How a helical minibinder meets the loops of a thioredoxin family protein

The target is a thioredoxin family protein from Actinomycetota, and the sequence shown may be a single domain of it. Proteins of this family share a compact fold, and many of them use cysteines for redox chemistry. The binder is a helical minibinder of 94 residues.

Target sequence: MEICILYFEDCPNIGLAEQRVLEVADGDPDIRIVRQRVADPDDAKAAGLHGSPTILIDGVDPFAGPDTETSWTCRVFMSADGIQGAPSTQQLREVMGL

Starting binder sequence: NLYLKRKLEVLLAKVDAATTVDQLEAYAKEATDLHDATVKSLKSSGKATPKVMRAAEDAKKEIDLAILYIANGKELEAIKGQLRYAVKQVIKLN

This is the structural model for those sequences.
């Protein structure tokens, strides 16, 4: 399983997103975690950036719906505790099949 | 616009120093006003290309998200991080 965290420079939530992904992975050697910076707004579509951060599991954004568009803005995640700037650990466990 | 850039840099320092949500709410209103002034300046100086205006709309969305964080009772540091980021995006327009 590869988890790619797409983000733009100065994203206020990249650290939180990475911390939560690392927590859920719990040192599992079969889970590879990488960060990929998107440097230019014009590259957001090609990169599949749906706001920052975007979490890709084996190249697929599990938080994208049919109306999700590429975006160069901070992403909003709806959790049990309301809106957040990164997925909750519960959301991550669900999409990672844990 | 160096005048607006300087005002936004002062606002950024105020956001960084904020200790209450009420302060951050006031600073989000300041950011909205300075964003509006920035857009007017871009249009009057002939710098309002489609790419620049898209960046301006994105910066406004970041301010609005900080306001949404306030309305949803997010923690001080979450509001602060979002508003800091938003103000930096407006600075880049000047």
């Amino acid at each position: 399983m590869e988890i790619c965290i797409l983000y733009f420079e100065d994203c206020p939530n990249i650290g939180l997103a990475e911390q939560r992904v690392l927590e859920v992975a719990d040192g599992d050697p079969d889970i590879r975690i990488v960060r990929q910076r998107v440097a230019d707004p014009d590259d957001a579509k090609a990169a599949g950036l749906h706001g920052s951060p975007t979490i890709l599991i084996d190249g697929v954004d599990p938080f994208a719906g049919p109306d999700t568009e590429t975006s160069w803005t901070c992403r909003v995640f709806m959790s049990a505790d309301g809106i957040q700037g990164a997925p909750s650990t519960q959301q991550l466990r669900e999409v990672m099949g844990l | 616009n160096l005048y607006l850039k300087r005002k936004l840099e002062v606002l950024l320092a105020k956001v960084d120093a904020a200790t209450t949500v009420d302060q951050l709410e006031a600073y989000a209103k300041e950011a909205t006003d300075l964003h509006d002034a920035t857009v007017k300046s871009l249009k009057s100086s002939g710098k309002a290309t489609p790419k620049v205006m898209r960046a301006a709309e994105d910066a406004k969305k970041e301010i609005d998200l900080a306001i949404l964080y306030i309305a949803n009772g997010k923690e001080l540091e979450a509001i602060k991080g979002q508003l800091r980021y938003a103000v930096k995006q407006v600075i880049k327009l000047n």

The site on the target is mostly loop. One stretch runs from Phe8 to Asn13 and includes Asp10, Cys11 and Pro12. A second holds Trp72, Thr73, Cys74 and Val76, and a third runs from Gly82 to Gly85, with Ile83 at its center. Asp42, on a helix, adds a negative charge at the edge.

The binder covers this site mainly with its third helix. There, Lys51 forms a salt bridge with the target's Asp42, Asp58 and Lys61 rest against Thr73, and Glu62 touches Thr73 and Cys74 while its side chain hydrogen-bonds to the backbone of Cys74. Further along, Leu65 meets Val76, and Leu68, Tyr69 and Asn72 gather around Ile83. Lys74, in the loop that follows, also contacts Ile83 and hydrogen-bonds to its backbone. From the fourth helix, Tyr85 reaches Phe8, Asp10, Pro12 and Cys74.

Both the structures and the binding changes described here come from computational models; nobody has measured them. Each variant below is compared with the template, meaning the best design so far.

1. The first variant carries one mutation on the binder's fourth helix, tyrosine 85 to lysine. It is a far poorer predicted binder than the template, which stays unchanged. In the template, the Tyr85 ring touches the target's Phe8, Asp10, Pro12 and Cys74. With lysine, the model no longer places the side chain dependably. Lysine could in principle attract Asp10, but it has no aromatic ring to cover Phe8 and Pro12, and that loss probably matters more.

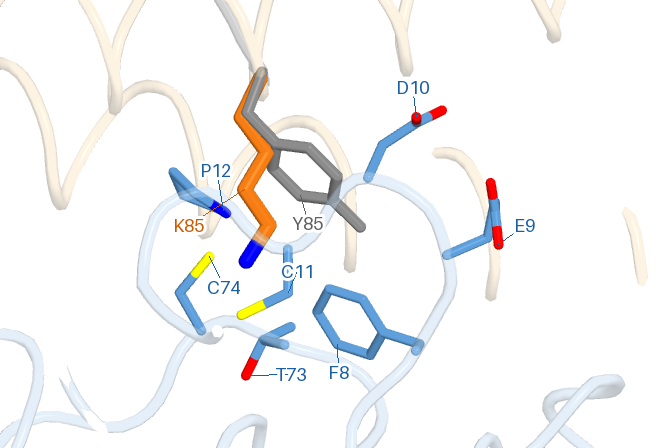
Tyrosine 85 to lysine, with the old side chain in gray, the new one in orange and target residues, including Phe8, Asp10, Pro12 and Cys74, in blue; the variant is laid onto the earlier design's pose. The close-ups each come from a single predicted structure, whose polar contacts are dashed; the text counts only contacts that most of the models share.

2. The next variant changes the same position, tyrosine 85 to methionine. This mutation is predicted to be deleterious, and the template is kept. Methionine is hydrophobic and fairly long, yet of the four target residues that tyrosine touches, it keeps only Asp10. Contact with Phe8, Pro12 and Cys74 is gone. A likely reason is that a thin, flexible chain covers less surface than a flat ring.

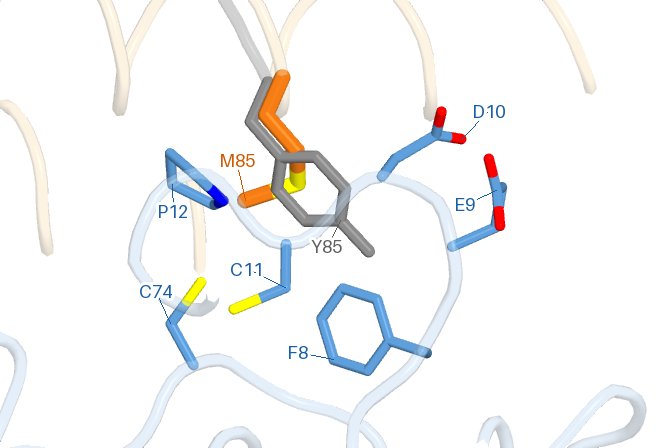
Tyrosine 85 to methionine, beside the target's Phe8, Asp10, Pro12 and Cys74.

3. Here the ring is exchanged for a larger one: tyrosine 85 to tryptophan. The variant scores below the template, so tyrosine stays. The contacts alone don't explain this, because tryptophan still meets Phe8, Asp10, Pro12 and Cys74. Its greater bulk may simply fit less comfortably in the same space. Being aromatic, then, does not seem to be enough at this position.

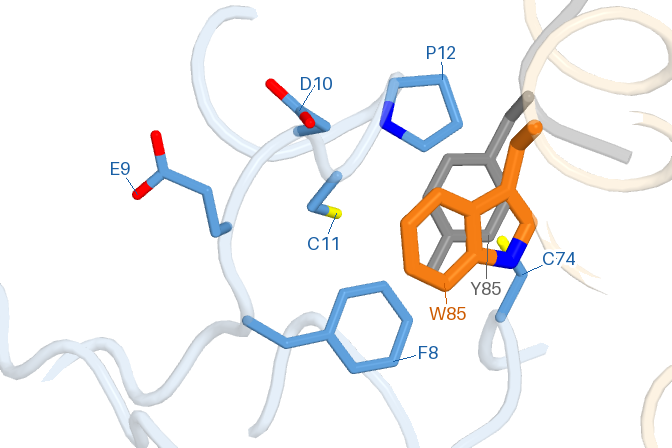
Tyrosine 85 to tryptophan, beside the target's Phe8, Asp10, Pro12 and Cys74.

4. This variant moves to the loop after the third helix, with lysine 74 to arginine. The mutation is predicted to be neutral, and the template is not replaced. Lysine's side chain hydrogen-bonds to the backbone of the target's Ile83 and also rests against that residue. Arginine keeps the second contact but loses the hydrogen bond. Since the prediction hardly moves, that bond probably contributes little on its own. The positive charge is the same in both residues.

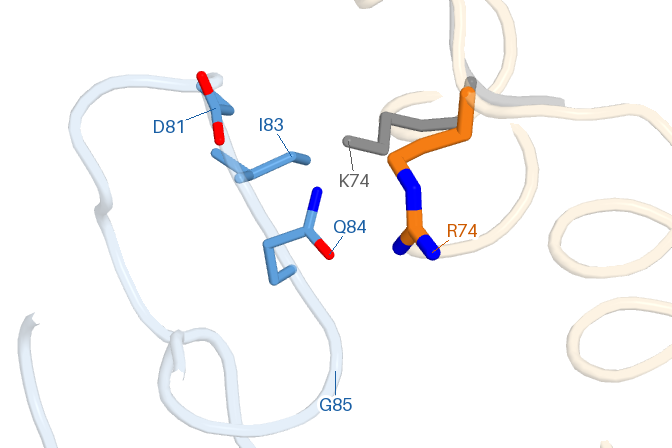
Lysine 74 to arginine, near the target's Ile83, Gln84 and Gly85.

5. On the third helix, this variant carries leucine 65 to tyrosine. It is a poorer predicted binder, and leucine is retained. In the template, Leu65 sits against the target's Val76, one hydrophobic side chain on another. Tyrosine keeps that contact and adds one with Cys74, so the interface gains a neighbor while the prediction falls. The larger, more polar side chain may be a worse match for a spot that a compact leucine already fills.

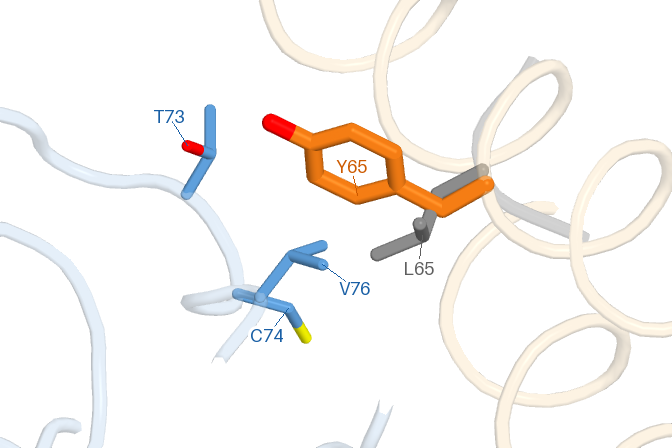
Leucine 65 to tyrosine, beside the target's Thr73, Cys74 and Val76.

6. The mutation in this variant, glutamate 25 to lysine, lies on the second helix, away from the interface. It is predicted to stabilize the complex, and the variant becomes the new template. Neither glutamate nor lysine holds a steady contact with the target, so no local interaction accounts for the gain. One plausible reason is charge at a distance: the target has more acidic than basic residues, and the swap replaces a negative charge on the binder with a positive one.

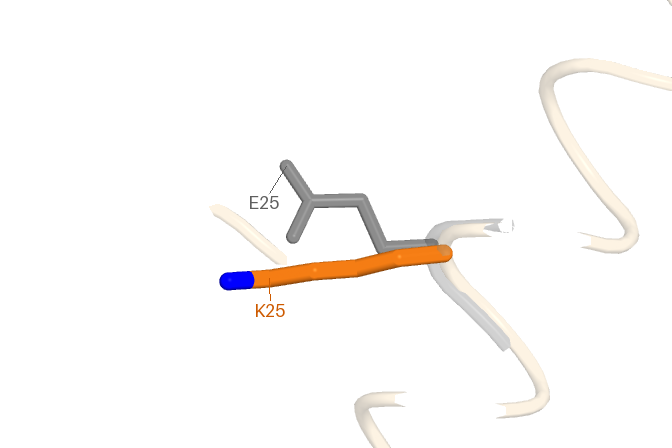
Glutamate 25 to lysine, with no target residue close enough to be drawn.

7. Two mutations come together here: leucine 2 to asparagine on the first helix, and lysine 74 to asparagine in the loop after the third. The pair is predicted to be advantageous, and both mutations are carried forward in a new template. Residue 2 has no steady contact with the target before or after. At position 74, the shorter, uncharged asparagine still hydrogen-bonds to the backbone of the target's Ile83, just as lysine does. The contacts therefore do not reveal where the gain comes from, and with both changes made at once, neither can be given the credit.

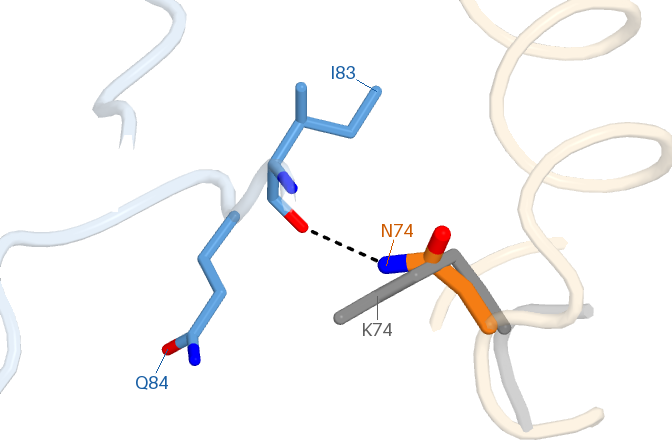
Lysine 74 to asparagine, beside the target's Ile83 and Gln84.

8. This variant trims a hydrophobic side chain on the third helix, leucine 68 to alanine. The mutation is predicted to be tolerated, with no real change, and the template stays as it is. Leu68 rests against the target's Ile83, whereas the much smaller alanine only grazes it. The lost contact costs little in the model, perhaps because Tyr69 and Asn72 of the binder also touch Ile83.

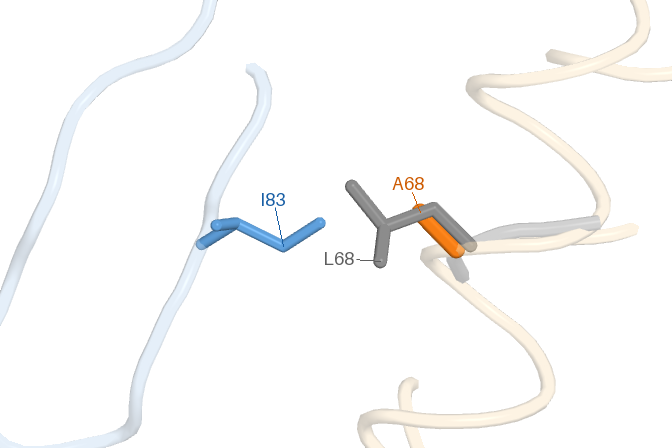
Leucine 68 to alanine, beside the target's Ile83.

9. At the middle of the third helix, this variant carries glutamate 62 to arginine. It is predicted to destabilize the complex severely, and glutamate is kept. Glu62 touches the target's Thr73 and Cys74, and its side chain hydrogen-bonds to the backbone of Cys74. For arginine, the model finds no placement it can trust. The mutation replaces a negative side chain with a longer, positive one, which probably cannot take over the same role in this spot.

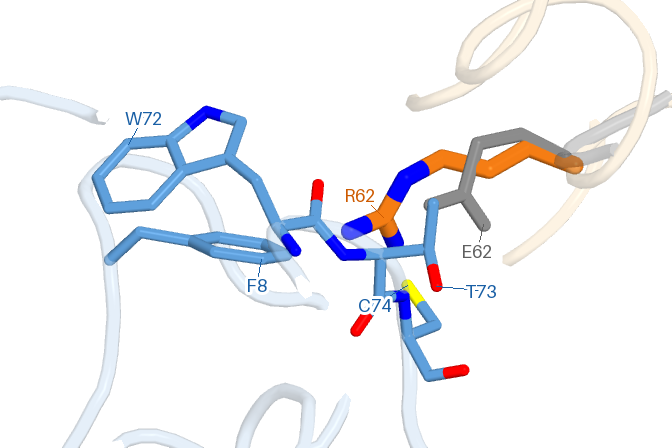
Glutamate 62 to arginine, near the target's Trp72, Thr73 and Cys74, with the variant laid onto the earlier design's pose.

10. Two mutations on the third helix are combined in this variant: lysine 61 to arginine and asparagine 72 to glutamine. Together they score below the template, which is left alone. Lys61 rests against the target's Thr73, but arginine makes only marginal contact there. Glutamine 72 keeps asparagine's contact with Ile83 and adds a hydrogen bond to its backbone. Meanwhile the binder's Tyr69, itself unchanged, loses its contact with Ile83. That loss may outweigh the new bond, though the pair cannot be separated.

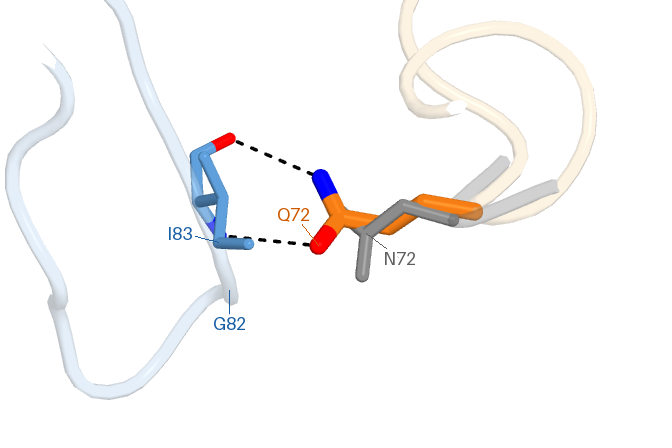
Asparagine 72 to glutamine, beside the target's Gly82 and Ile83.

11. The fourth helix is changed again, this time with tyrosine 85 to isoleucine. The mutation is predicted to be highly damaging, and tyrosine stays in the template. On paper the interface looks intact: isoleucine still touches the target's Phe8, Asp10, Pro12 and Cys74, and the binder's Lys88 gains a salt bridge with Asp10. The contact list therefore does not explain the drop. What is missing is the aromatic ring with its polar hydroxyl, and a smaller aliphatic side chain may be a weak substitute.

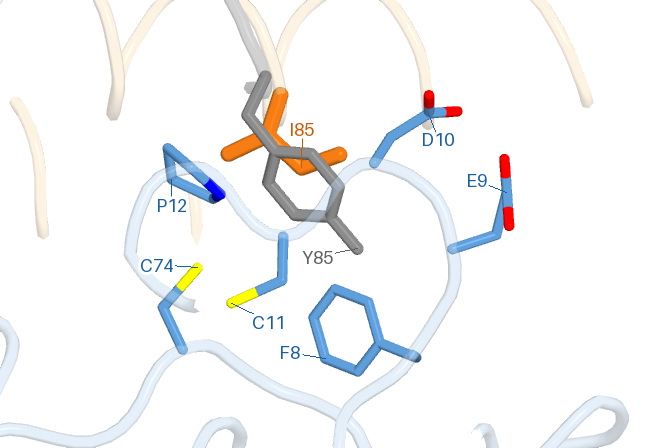
Tyrosine 85 to isoleucine, beside the target's Phe8, Asp10, Pro12 and Cys74.

12. This variant pairs glutamate 62 to leucine with tyrosine 85 to glutamate. It is a far poorer predicted binder, and neither mutation is kept. The model has no reliable position for either new side chain, so the template's contacts with Thr73 and Cys74 on one side, and with Phe8, Asp10 and Pro12 on the other, can no longer be counted on. A negative charge at position 85 would also face the target's Asp10, which is likely to be unfavorable. How the damage divides between the two is unknown.

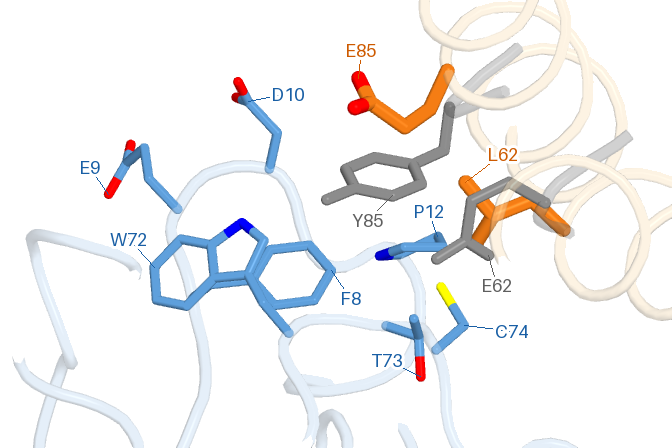
Tyrosine 85 to glutamate and glutamate 62 to leucine, near the target's Phe8, Asp10, Pro12, Thr73 and Cys74.

13. Asparagine 72 to glycine, at the third helix, is joined here by glutamine 82 to asparagine, on the fourth. The combination scores far below the template, which is retained. Glycine has no side chain and loses the contact with the target's Ile83. In the template, Gln82 sits against Cys74; the shorter asparagine only skims Pro12, Asn13 and Cys74. The salt bridge between the binder's Lys51 and the target's Asp42 also disappears. Loss of side-chain reach at both positions is a reasonable explanation, but the shares are not known.

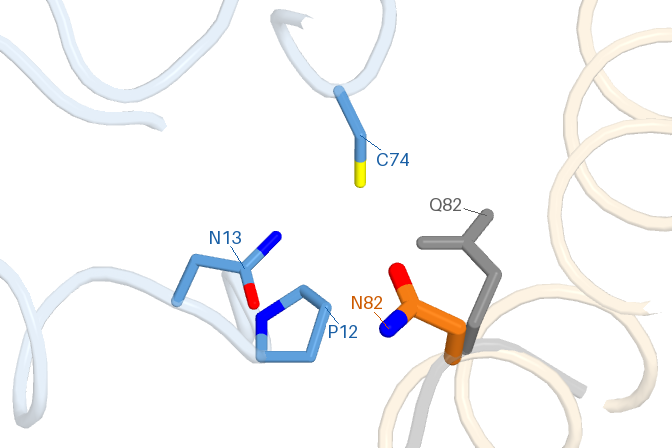
Glutamine 82 to asparagine, beside the target's Pro12, Asn13 and Cys74.

14. Both mutations in this variant are on the third helix: glutamate 62 to aspartate and tyrosine 69 to glutamine. The pair is predicted to be strongly deleterious, and the template does not change. Aspartate, one carbon shorter but still negative, keeps the contact with Thr73 and the hydrogen bond to the backbone of Cys74, but no longer rests against Cys74 itself. Tyr69 touches Ile83 and hydrogen-bonds to the backbone of Gly85, whereas glutamine just brushes Ile83. Leu65 of the binder picks up Cys74, without rescuing the prediction. The loss of the Tyr69 ring may weigh heavily, but this variant does not isolate it.

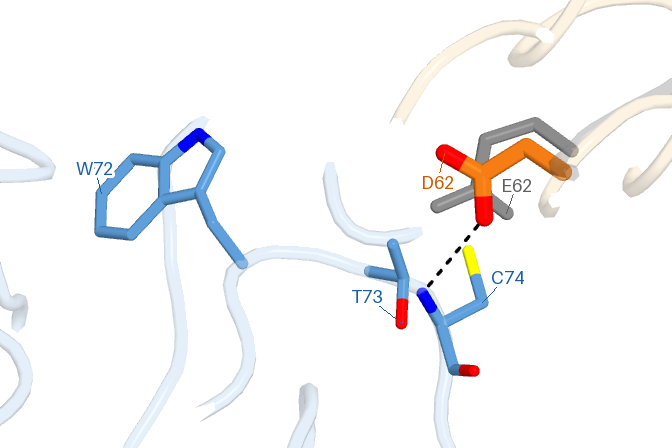
Glutamate 62 to aspartate, beside the target's Trp72, Thr73 and Cys74.

15. Glutamate 62 to leucine returns here, now with tyrosine 85 to serine. The variant is predicted to be far worse than the template, and both mutations are dropped. Leucine does touch Thr73 and Cys74, but it cannot make glutamate's hydrogen bond. Serine hydrogen-bonds to the backbone of Asp10 and meets Pro12, while Phe8 and Cys74 lose their contact with position 85. Other binder residues gain neighbors: Asp58 meets Trp72, Leu65 meets Cys74 and Lys88 meets Asp10. These gains evidently do not compensate in the model, perhaps because serine is too small to replace tyrosine's surface.

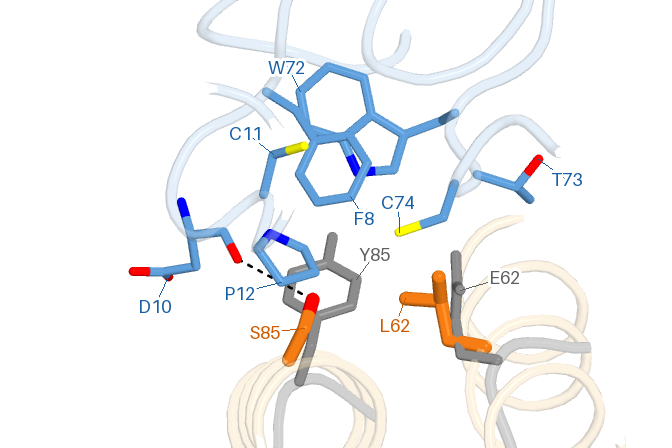
Tyrosine 85 to serine and glutamate 62 to leucine, beside the target's Phe8, Pro12, Thr73 and Cys74.

16. This variant joins asparagine 74 to histidine, in the loop, with glutamine 82 to asparagine, on the fourth helix. It is predicted to destabilize the complex strongly, and the template stands. Histidine keeps the hydrogen bond to the backbone of Ile83 and even rests against that residue, but the binder's Asn72 loses its own contact there. Asparagine 82 only skims Pro12 and Asn13 and gives up Cys74. The shorter side chain at 82 may be part of the problem, though the histidine could be as well.

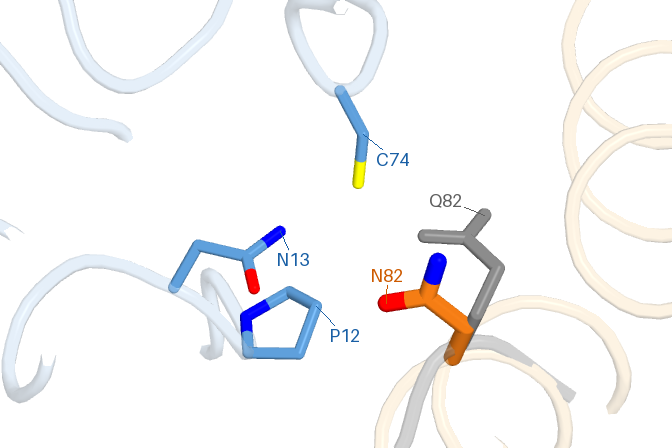
Glutamine 82 to asparagine, beside the target's Pro12, Asn13 and Cys74.

The best design overall is the template set by variant 7. It differs from the starting binder by leucine 2 to asparagine, glutamate 25 to lysine and lysine 74 to asparagine, and it is a far better predicted binder than the start.

Final binder sequence: NNYLKRKLEVLLAKVDAATTVDQLKAYAKEATDLHDATVKSLKSSGKATPKVMRAAEDAKKEIDLAILYIANGNELEAIKGQLRYAVKQVIKLN

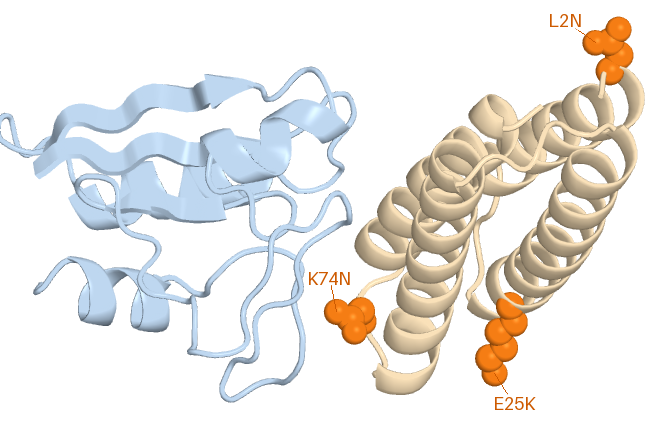
The whole final complex, with the target in pale blue, the binder in pale orange and the side chains that differ from the start shown as orange spheres.

What does this target want from a binder? The predictions favor a tyrosine at position 85, set against Phe8, Asp10, Pro12 and Cys74. Every single replacement tried there scores lower, including tryptophan and isoleucine, which keep the same neighbors. A matching contact list is therefore no guarantee.

At position 62, they favor glutamate, which reaches Thr73 and Cys74 and bonds to the backbone of Cys74. Arginine alone is strongly disfavored; leucine and aspartate were tested only beside other mutations, so the case against them is weaker. At position 65, facing Val76, compact leucine is preferred to tyrosine.

Around Ile83, the needs are less even. Position 68 tolerates alanine, and position 74 accepts lysine or arginine about equally, with asparagine part of a favorable pair. Tyrosine 69, asparagine 72 and glutamine 82 are best left alone for now: changes there appear only in poorer combinations, so their separate roles remain uncertain. Lysine 51, opposite Asp42, was never changed and is untested.

Finally, positions away from the interface deserve attention. The predictions favor lysine over glutamate at position 25, in keeping with an acidic target. What they advise against is trading a well-fitted side chain in the center for one that merely adds charge, bulk or an extra contact.